# Reading a Three-Helix Binder Against a LytTR DNA-Binding Domain

What does a small helical protein need in order to hold on to a bacterial DNA-binding domain? The target is a LytTR family DNA-binding domain-containing protein from Enterococcus cecorum, and the sequence shown may be only one domain of it. LytTR domains are known from bacterial regulators that bind DNA.

Target sequence: GLKEKEKVRIDLKDIQRIYSANKQVFCMVNGQEYQLLERLYQLQEKLPNSFVQISRTEMIQIQAVNKLAITRSGIIEIIFKDRQKTSASRRYLKKVKEVLEHA

Starting binder sequence: SEEERKKALTFIHAMVFFQFVDNMREKGINDKAKIKREGMKKLSKNYSQVGFSDEEISEIFDKVLAKL

The predicted pose of the binder on its target:
């Protein structure tokens, strides 16, 4: 598991998100936030392939992803299997839709 | 549903590759073949563990690069 400030062991399969905020790094596990000791770039190097960086400040575990929703304001919400969610920007929405519209 | 999940992962995969392309171009790397090789090396393993074949991933990358 990852090393955290409170020295709690965390199973990687339970992690939904890893993100940085206020120059600190956190992970979300079943709706609970834990502060991690590692920097985001260090985690990118050691985490398994199921962790994908979706912005400069956030990784998600793609095995935890259930679906997407696009809000009326154009925000992309990534919805996890336990109904927790995180937001992604609409920056690439039009381009991705164009690439994937082949049915 | 598994269909909804697969669509979400496909969207995420394409979005991440667009970001990867933008980052490579900011570094002065504009050769599509080089960008694809580096993307396959760095990103395709992320999605193979969730049921995407290398061919499916490669096809998405080609579609993204064709829109540049």
């Amino acid at each position: 598991g990852l090393k955290e400030k409170e020295k709690v062991r965390i199973d990687l399969k339970d992690i939904q998100r890893i993100y940085s905020a206020n120059k600190q790094v956190f992970c979300m596990v079943n709706g609970q936030e834990y502060q991690l000791l590692e920097r985001l770039y260090q985690l990118q190097e050691k985490l398994p392939n199921s962790f994908v960086q979706i912005s400069r400040t956030e990784m998600i575990q793609i095995q935890a992803v259930n679906k997407l929703a696009i809000t009326r304001s154009g925000i992309i919400e990534i919805i996890f299997k336990d109904r927790q969610k995180t937001s992604a920007s609409r920056r690439y929405l039009k381009k991705v839709k164009e690439v994937l519209e082949h049915a | 549903s598994e269909e909804e999940r697969k669509k979400a992962l496909t969207f995420i995969h394409a979005m991440v590759f667009f970001q990867f392309v933008d980052n490579m171009r900011e570094k002065g790397i504009n050769d599509k073949a080089k960008i694809k090789r580096e993307g396959m090396k760095k990103l395709s393993k992320n999605y193979s563990q969730v049921g995407f074949s290398d061919e499916e991933i490669s096809e998405i990358f080609d579609k993204v690069l064709a829109k540049l």

Nothing here is measured: the structures are predicted, and each ranking reflects how a structure prediction model rates that variant's interface.

How does the starting design sit? Helix 1 of the binder does most of the work. Its Leu9, Phe11, Ile12 and Phe18 lie against nonpolar parts of the target, including Ile62 and Val65, strand residues Leu68, Ile76 and Ile78, and helix residues Leu93, Val96 and Val99. Polar contacts flank this core. Binder Arg5 hydrogen-bonds to the backbone of target Val65, though it also sits near the like charge of target Lys81, and binder Asp22 forms a salt bridge with target Arg91. Helix 2 touches the target around Asn49 to Val52, while helix 3 reaches Val99. This design is the first template.

## 1. N46Q

Binder Asn46 sits on helix 2, facing the target's Asn49 and Val52. What happens when a glutamine, one carbon longer but with the same amide group, takes its place?

The variant ranks about level with the template, which stays as it is. Asn46 contacts target Asn49 and Val52, and Gln46 contacts the same two residues. The replacement keeps the polar character of the side chain, which probably explains why so little changes.

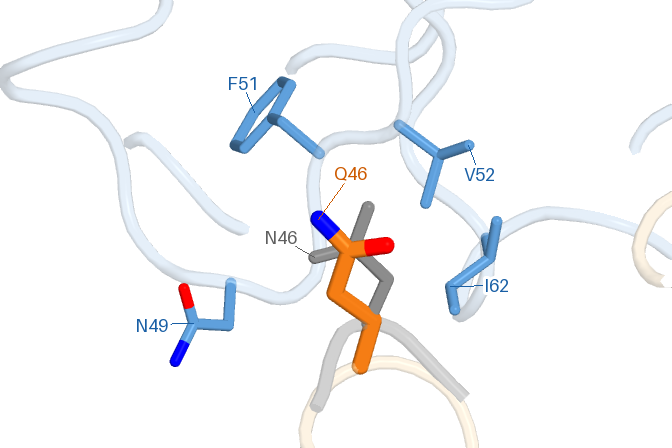
Close-up of N46Q near target residues Asn49 and Val52, with the old side chain in gray, the new one in orange and the target in blue. Here and below, any dashes link polar atoms that lie close in one sampled model; some don't hold up in repeat predictions, and the text doesn't count them.

## 2. A14I

Ala14 lies in the middle of helix 1, against the target's C-terminal helix. Does a much larger nonpolar side chain fit here?

This variant ranks higher and becomes the new template. Ala14 reaches only target Val96, whereas Ile14 touches Val96, Val99 and Leu100. Binder Thr10 and Phe11 give up their own contacts with Leu100 in the exchange. The likely gain is that isoleucine covers more of a nonpolar surface than alanine can.

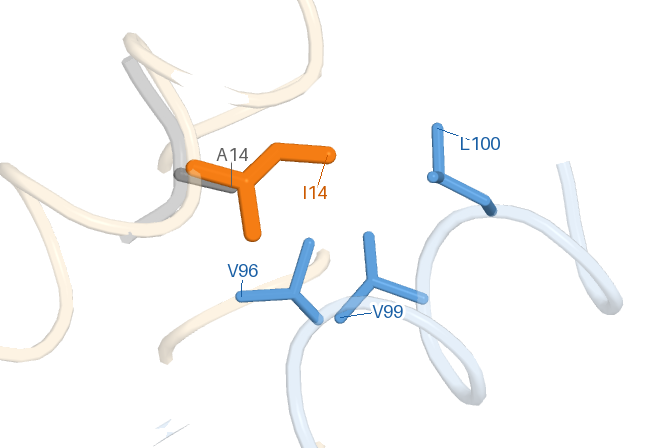
Close-up of A14I beside target residues Val96, Val99 and Leu100.

## 3. I14P

The same position now carries isoleucine. What if proline replaces it?

Far lower is where this one ranks, so Ile14 stays. The template's Ile14 contacts target Val96, Val99 and Leu100; for Pro14 the model finds no placement reliable enough to read contacts from. Proline is poorly suited to the middle of a helix, and that is a plausible reason for the size of the drop.

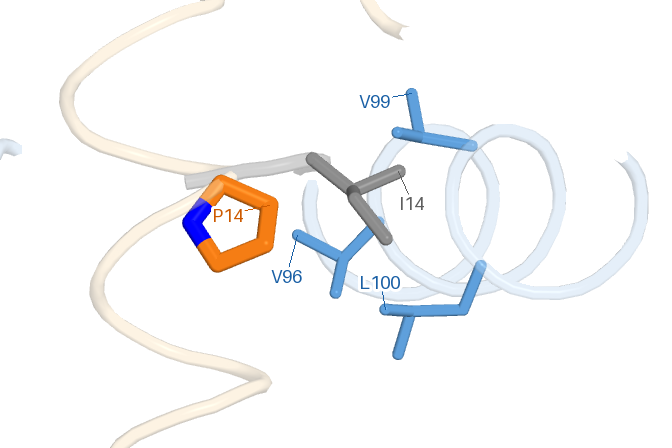
Close-up of I14P beside target residues Val96, Val99 and Leu100.

## 4. F18S

Phe18 is one turn further along helix 1. How much does the interface depend on its aromatic ring, if a small, polar serine stands there instead?

The variant ranks lower, and the template is kept. Phe18 touches four target residues, Tyr92, Lys95, Val96 and Val99, and Ser18 keeps only Tyr92. Serine is probably too small and too polar to replace the ring's nonpolar contacts.

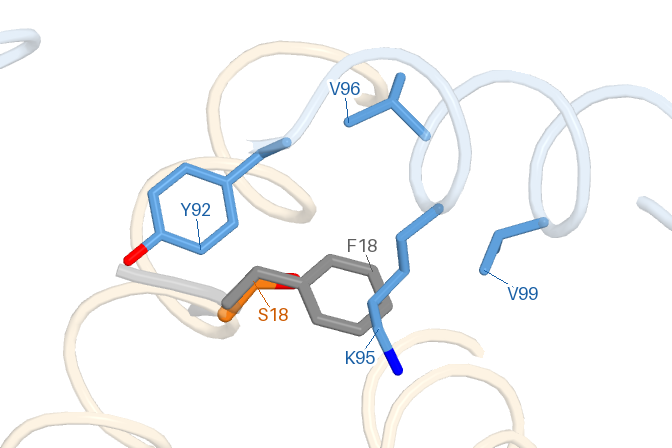
Close-up of F18S with target residues Tyr92, Lys95, Val96 and Val99.

## 5. H13N and Q49E

Two replacements arrive together: H13N on helix 1, at a position with no steady target contact, and Q49E on helix 2, near the target's Asn49 and Ser50. Can such a modest pair matter?

It ranks higher, and both replacements are carried forward. Asn13, like His13, makes no steady contact. At position 49, glutamine contacts target Asn49 and Ser50 and hydrogen-bonds to Gln63; glutamate keeps Asn49 and hydrogen-bonds to the backbone of Ser50 instead. Binder Arg5 also gains a hydrogen bond to the backbone of target Gln63. One polar arrangement gives way to another, and the contacts do not show which replacement deserves the credit.

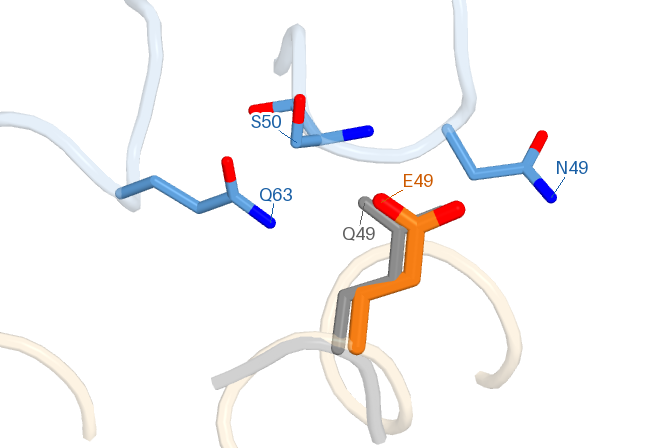
Close-up of Q49E near target residues Asn49, Ser50 and Gln63.

## 6. F11D and I12Y

Phe11 and Ile12 are neighbors on helix 1, both turned toward nonpolar parts of the target. What follows if F11D brings in a negative charge while I12Y brings in a larger aromatic ring?

Together they rank far lower, and the template stands. It has Phe11 against target Leu68, Ile76, Leu93 and Val96, and Ile12 against Val65 and Ile78. The variant has no dependable predicted pose, so its contacts cannot be compared. A charge among those nonpolar residues is a likely problem, but the pair does not separate the two effects.

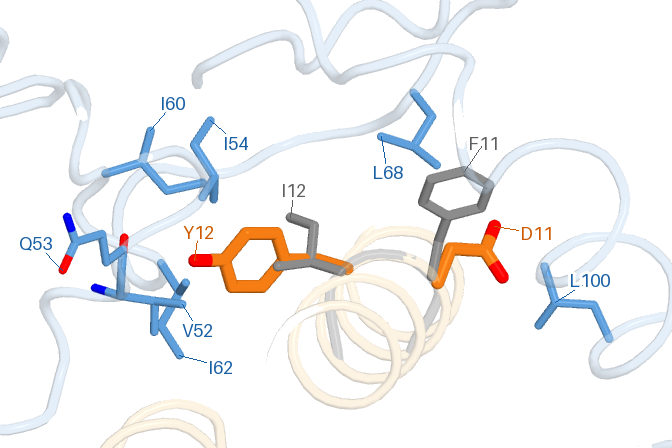
Close-up of F11D and I12Y, laid onto the earlier design's pose, near target residues Ile54, Ile60, Ile62 and Leu68.

## 7. I12E and K67E

Here I12E places a negative charge on helix 1, and K67E reverses a charge on helix 3, close to the target's Val99 and His102. Does the interface accept two new acids?

The pair ranks far lower, so neither is kept. Ile12 contacts target Val65 and Ile78 in the template, while Lys67 contacts Val99 and hydrogen-bonds to His102. No trustworthy pose replaces these contacts. Glutamate suits the nonpolar surroundings of position 12 badly, which may be enough to cause the fall, though this variant alone cannot say.

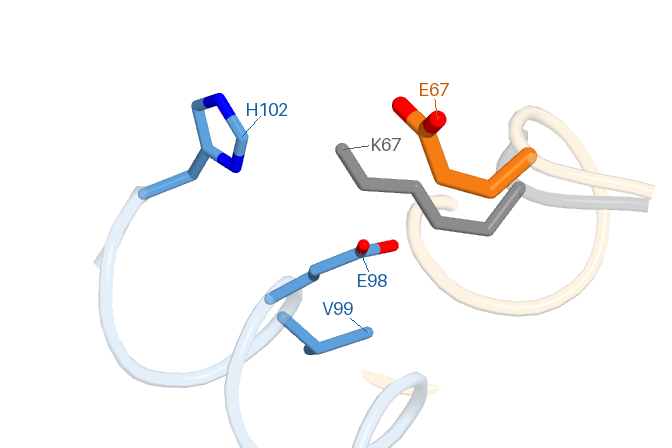
Close-up of K67E, laid onto the earlier design's pose, near target residues Glu98, Val99 and His102.

## 8. I12E

And if Lys67 is left alone, with I12E as the only replacement?

The variant still ranks far lower, and Ile12 remains. Its contacts with target Val65 and Ile78 have no readable counterpart in the new prediction. This single replacement is therefore enough for a large drop, most likely because it puts a charge where the target is nonpolar. What K67E does by itself stays unknown.

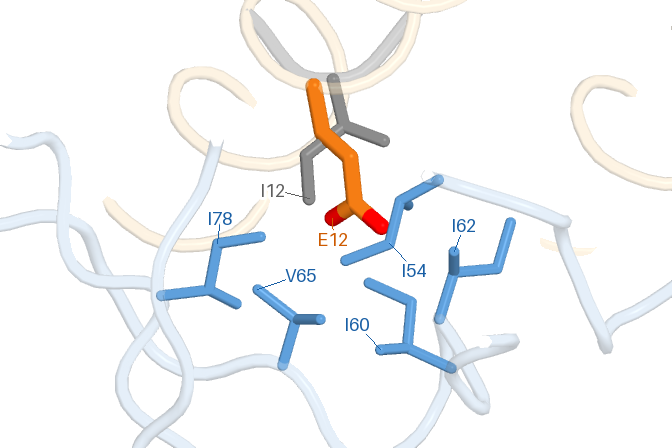
Close-up of I12E, laid onto the earlier design's pose, near target residues Val65 and Ile78.

## 9. I12L and E26W

Suppose position 12 stays nonpolar, with I12L, while E26W adds a large aromatic ring at a helix 1 position that has no steady target contact. Where does that leave the design?

About level with the template, which is not replaced. Leu12 contacts target Ile62 and Val65 where Ile12 contacts Val65 and Ile78, and Trp26 makes no steady contact either. Around them, a few polar contacts of binder Arg5, Gln19 and Lys42 shift. Leucine and isoleucine are similar in size and equally nonpolar, which probably accounts for the tolerance at position 12.

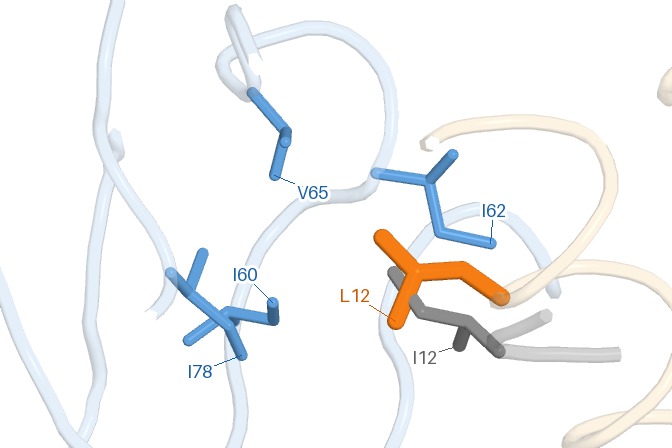
Close-up of I12L near target residues Ile62, Val65 and Ile78.

## 10. L9Q

Leu9 lies one turn before Ile12's neighborhood, facing the target's Ile62 and Val65. Can a glutamine of similar length do its job?

It ranks far lower, and Leu9 is retained. The template's contacts with target Ile62 and Val65 are clear, but Gln9 comes with no reliable pose. Similar length is apparently not sufficient: a polar amide is a poor partner for two nonpolar side chains.

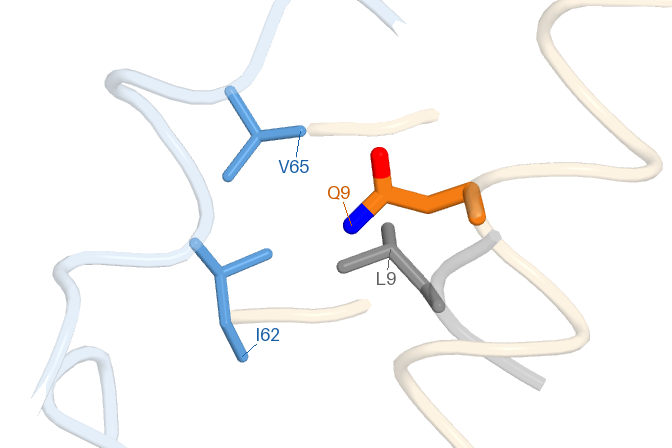
Close-up of L9Q near target residues Ile62 and Val65.

## 11. R5E and D22G

These replacements sit toward opposite ends of helix 1. R5E reverses a charge near the target's Lys81, and D22G removes the side chain facing Arg91. Might the new acid make up for the lost one?

No: the variant ranks far lower, and the template is unchanged. Arg5 hydrogen-bonds to the backbone of target Gln63 and Val65, and Asp22 pairs with Arg91 and hydrogen-bonds to Tyr92. The new pose is too uncertain to read. Glycine has no side chain with which to hold Arg91, a likely part of the loss, but the share due to each replacement is unresolved.

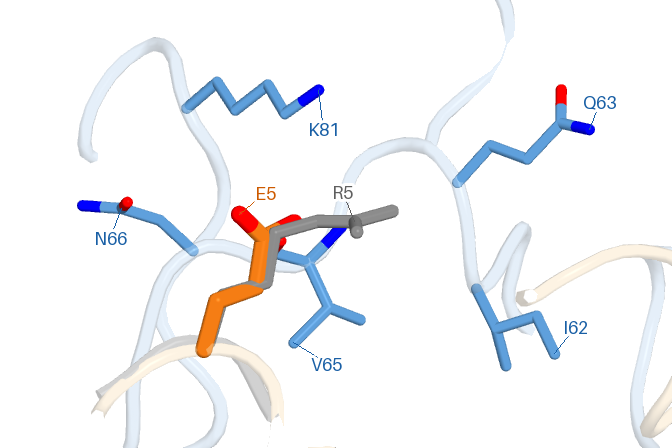
Close-up of R5E, laid onto the earlier design's pose, near target residues Gln63, Val65, Asn66 and Lys81.

## 12. M15W and F18Y

Now two aromatic side chains enter helix 1: M15W, near the target's Ile54, Ala88 and Tyr92, and F18Y, which adds a hydroxyl to an existing ring. Is more aromatic surface an advantage?

The ranking barely moves, and the template stays. Trp15 gains contacts with target Gln53, Ser89 and Val96 and a hydrogen bond to the backbone of Ser89, but loses Ala88. Tyr18 touches the same four residues as Phe18. Elsewhere, binder Ile12 loses target Ile78 and Gln19 loses its hydrogen bond to the backbone of Ile54, so the new contacts may be offset by lost ones.

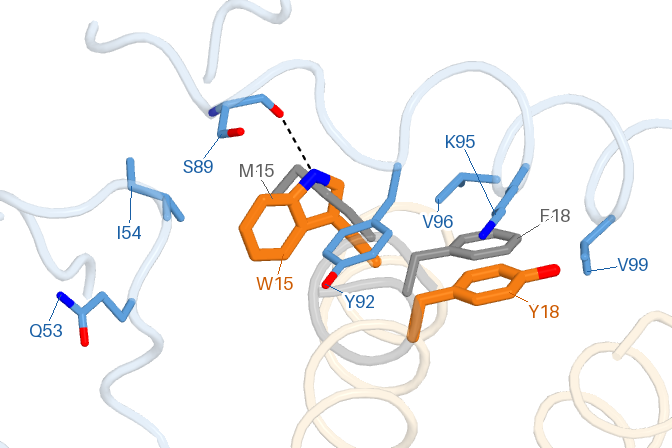
Close-up of M15W and F18Y near target residues Ser89, Tyr92, Val96 and Val99.

## 13. R5T and F18Y

F18Y returns, this time beside R5T, which swaps a long charged side chain for a short neutral one. Does the new partner change the result?

This variant ranks far lower, so Arg5 and Phe18 both stay. Arg5's hydrogen bonds to the backbone of target Gln63 and Val65 have no readable replacement, since the predicted pose is not dependable. F18Y is tolerated alongside M15W, which points suspicion at R5T without proving it. Threonine may simply be too short to reach what arginine reaches.

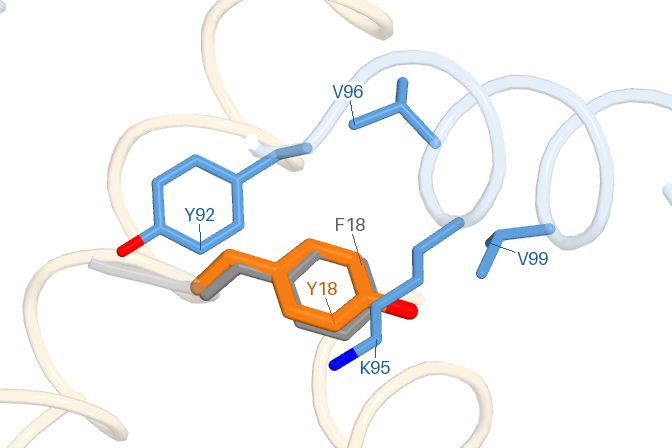
Close-up of F18Y, laid onto the earlier design's pose, near target residues Tyr92, Lys95, Val96 and Val99.

## 14. Y47F

Tyr47 on helix 2 rests against the target's Ile62. What does it cost, or save, to take away only its hydroxyl?

The variant ranks higher and becomes the template. Curiously, Phe47 has no steady target contact, whereas Tyr47 touches Ile62. Binder Ile12 now reaches target Ile62 and Leu68, and the backbone of Lys42 hydrogen-bonds to Asn49, while Gln19, Lys45 and Asn46 each lose a contact. These shifts do not clearly explain the gain.

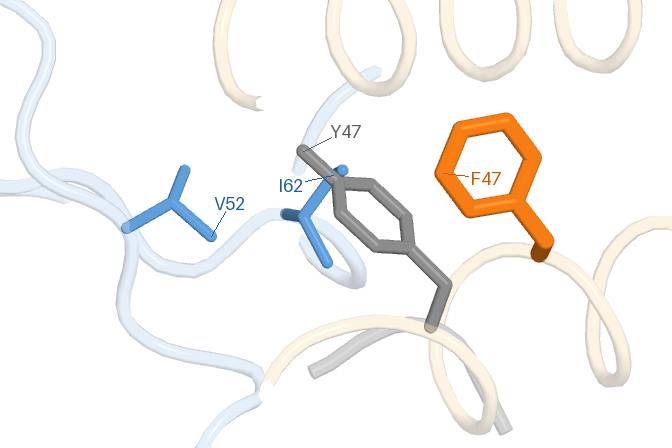
Close-up of Y47F near target residues Val52 and Ile62.

## 15. R5Q and K41R

Position 5 comes up again, with R5Q removing the charge but keeping a fairly long polar side chain. K41R, on helix 2, keeps its positive charge and only grazes the target's Asn49. Is arginine's charge essential?

Seemingly not, as the variant ranks about level; the template is kept all the same. Gln5 holds the hydrogen bond to the backbone of target Val65 and the contact with Asn66, but loses the hydrogen bond to the backbone of Gln63 and the contact with Lys81. Arg41 grazes Asn49 just as Lys41 does. A polar side chain of this length can apparently still serve at position 5.

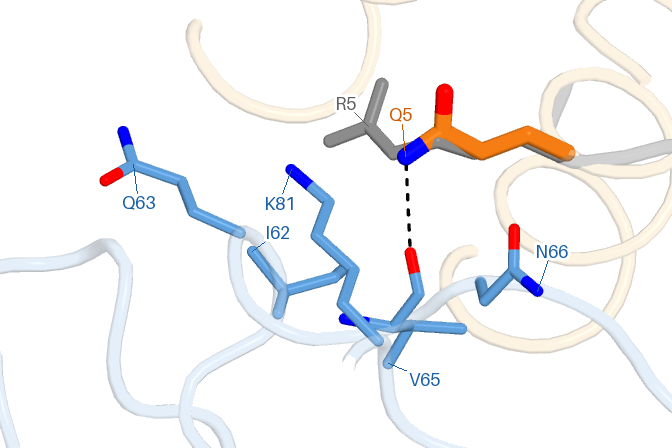
Close-up of R5Q near target residues Gln63, Val65, Asn66 and Lys81.

## 16. I14M and K67R

Both replacements look conservative: I14M trades one nonpolar side chain for another, and K67R keeps a positive charge by the target's Glu98. Should anything change?

It does, for the variant ranks far lower and the template stands. Yet Met14 touches the same Val96, Val99 and Leu100 as Ile14, and Arg67 keeps both the salt bridge with Glu98 and the contact with Val99. Binder Arg5 loses Lys81 and Ile12 loses Ile62, but the contacts do not account for so large a drop.

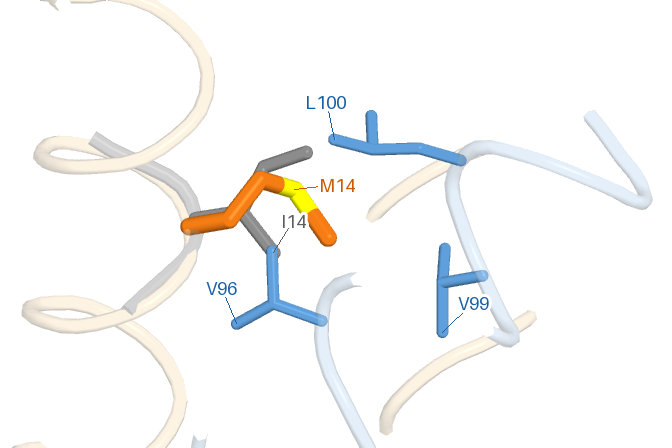
Close-up of I14M beside target residues Val96, Val99 and Leu100.

## The design that remains

The best design carries A14I, H13N, Q49E and Y47F, and it ranks far higher than the starting one.

Final binder sequence: SEEERKKALTFINIMVFFQFVDNMREKGINDKAKIKREGMKKLSKNFSEVGFSDEEISEIFDKVLAKL

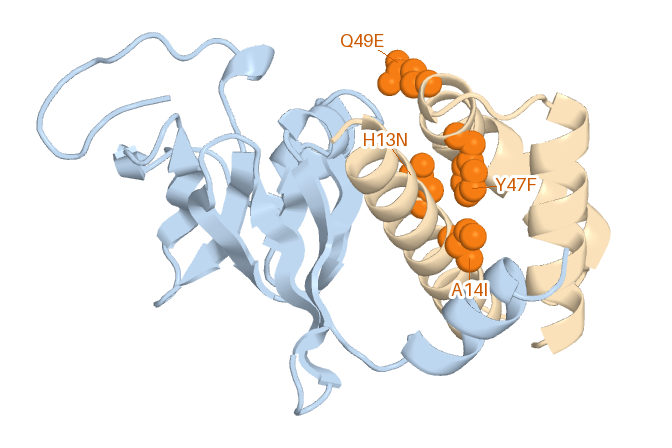
The whole final complex, with the target in pale blue, the binder in pale orange and the side chains that differ from the start as orange spheres.

## What does this target want from a binder?

Above all, the predictions favor a helix with a nonpolar face. Leu9 and Ile12 meet the target's Ile62 and Val65, and single replacements by glutamine at 9 or glutamate at 12 rank far lower, while leucine at 12 appears acceptable. Phe11 faces similar nonpolar surroundings, though it is tested only together with a change at 12. Position 14 favors isoleucine over alanine and rejects proline; methionine remains doubtful, because it is tried only alongside K67R. Position 18 favors an aromatic ring over serine, and tyrosine looks tolerable in one of its two pairings.

Around that face, the predictions favor well-placed polar groups. Position 5 seems to want a long polar side chain such as arginine or glutamine, with threonine and glutamate suspect but never tested alone. Asp22 matches target Arg91, and losing it is a risk not yet isolated. On helix 2, position 46 accepts either amide, phenylalanine is favored at 47, and glutamate at 49 belongs to a favorable pair. On helix 3, Lys67 suits target Glu98, though no variant isolates its value.

What is best avoided, then, is a charged or polar side chain against the nonpolar center and a proline within the helix. It is also unwise to assume that preserved contacts guarantee a preserved ranking.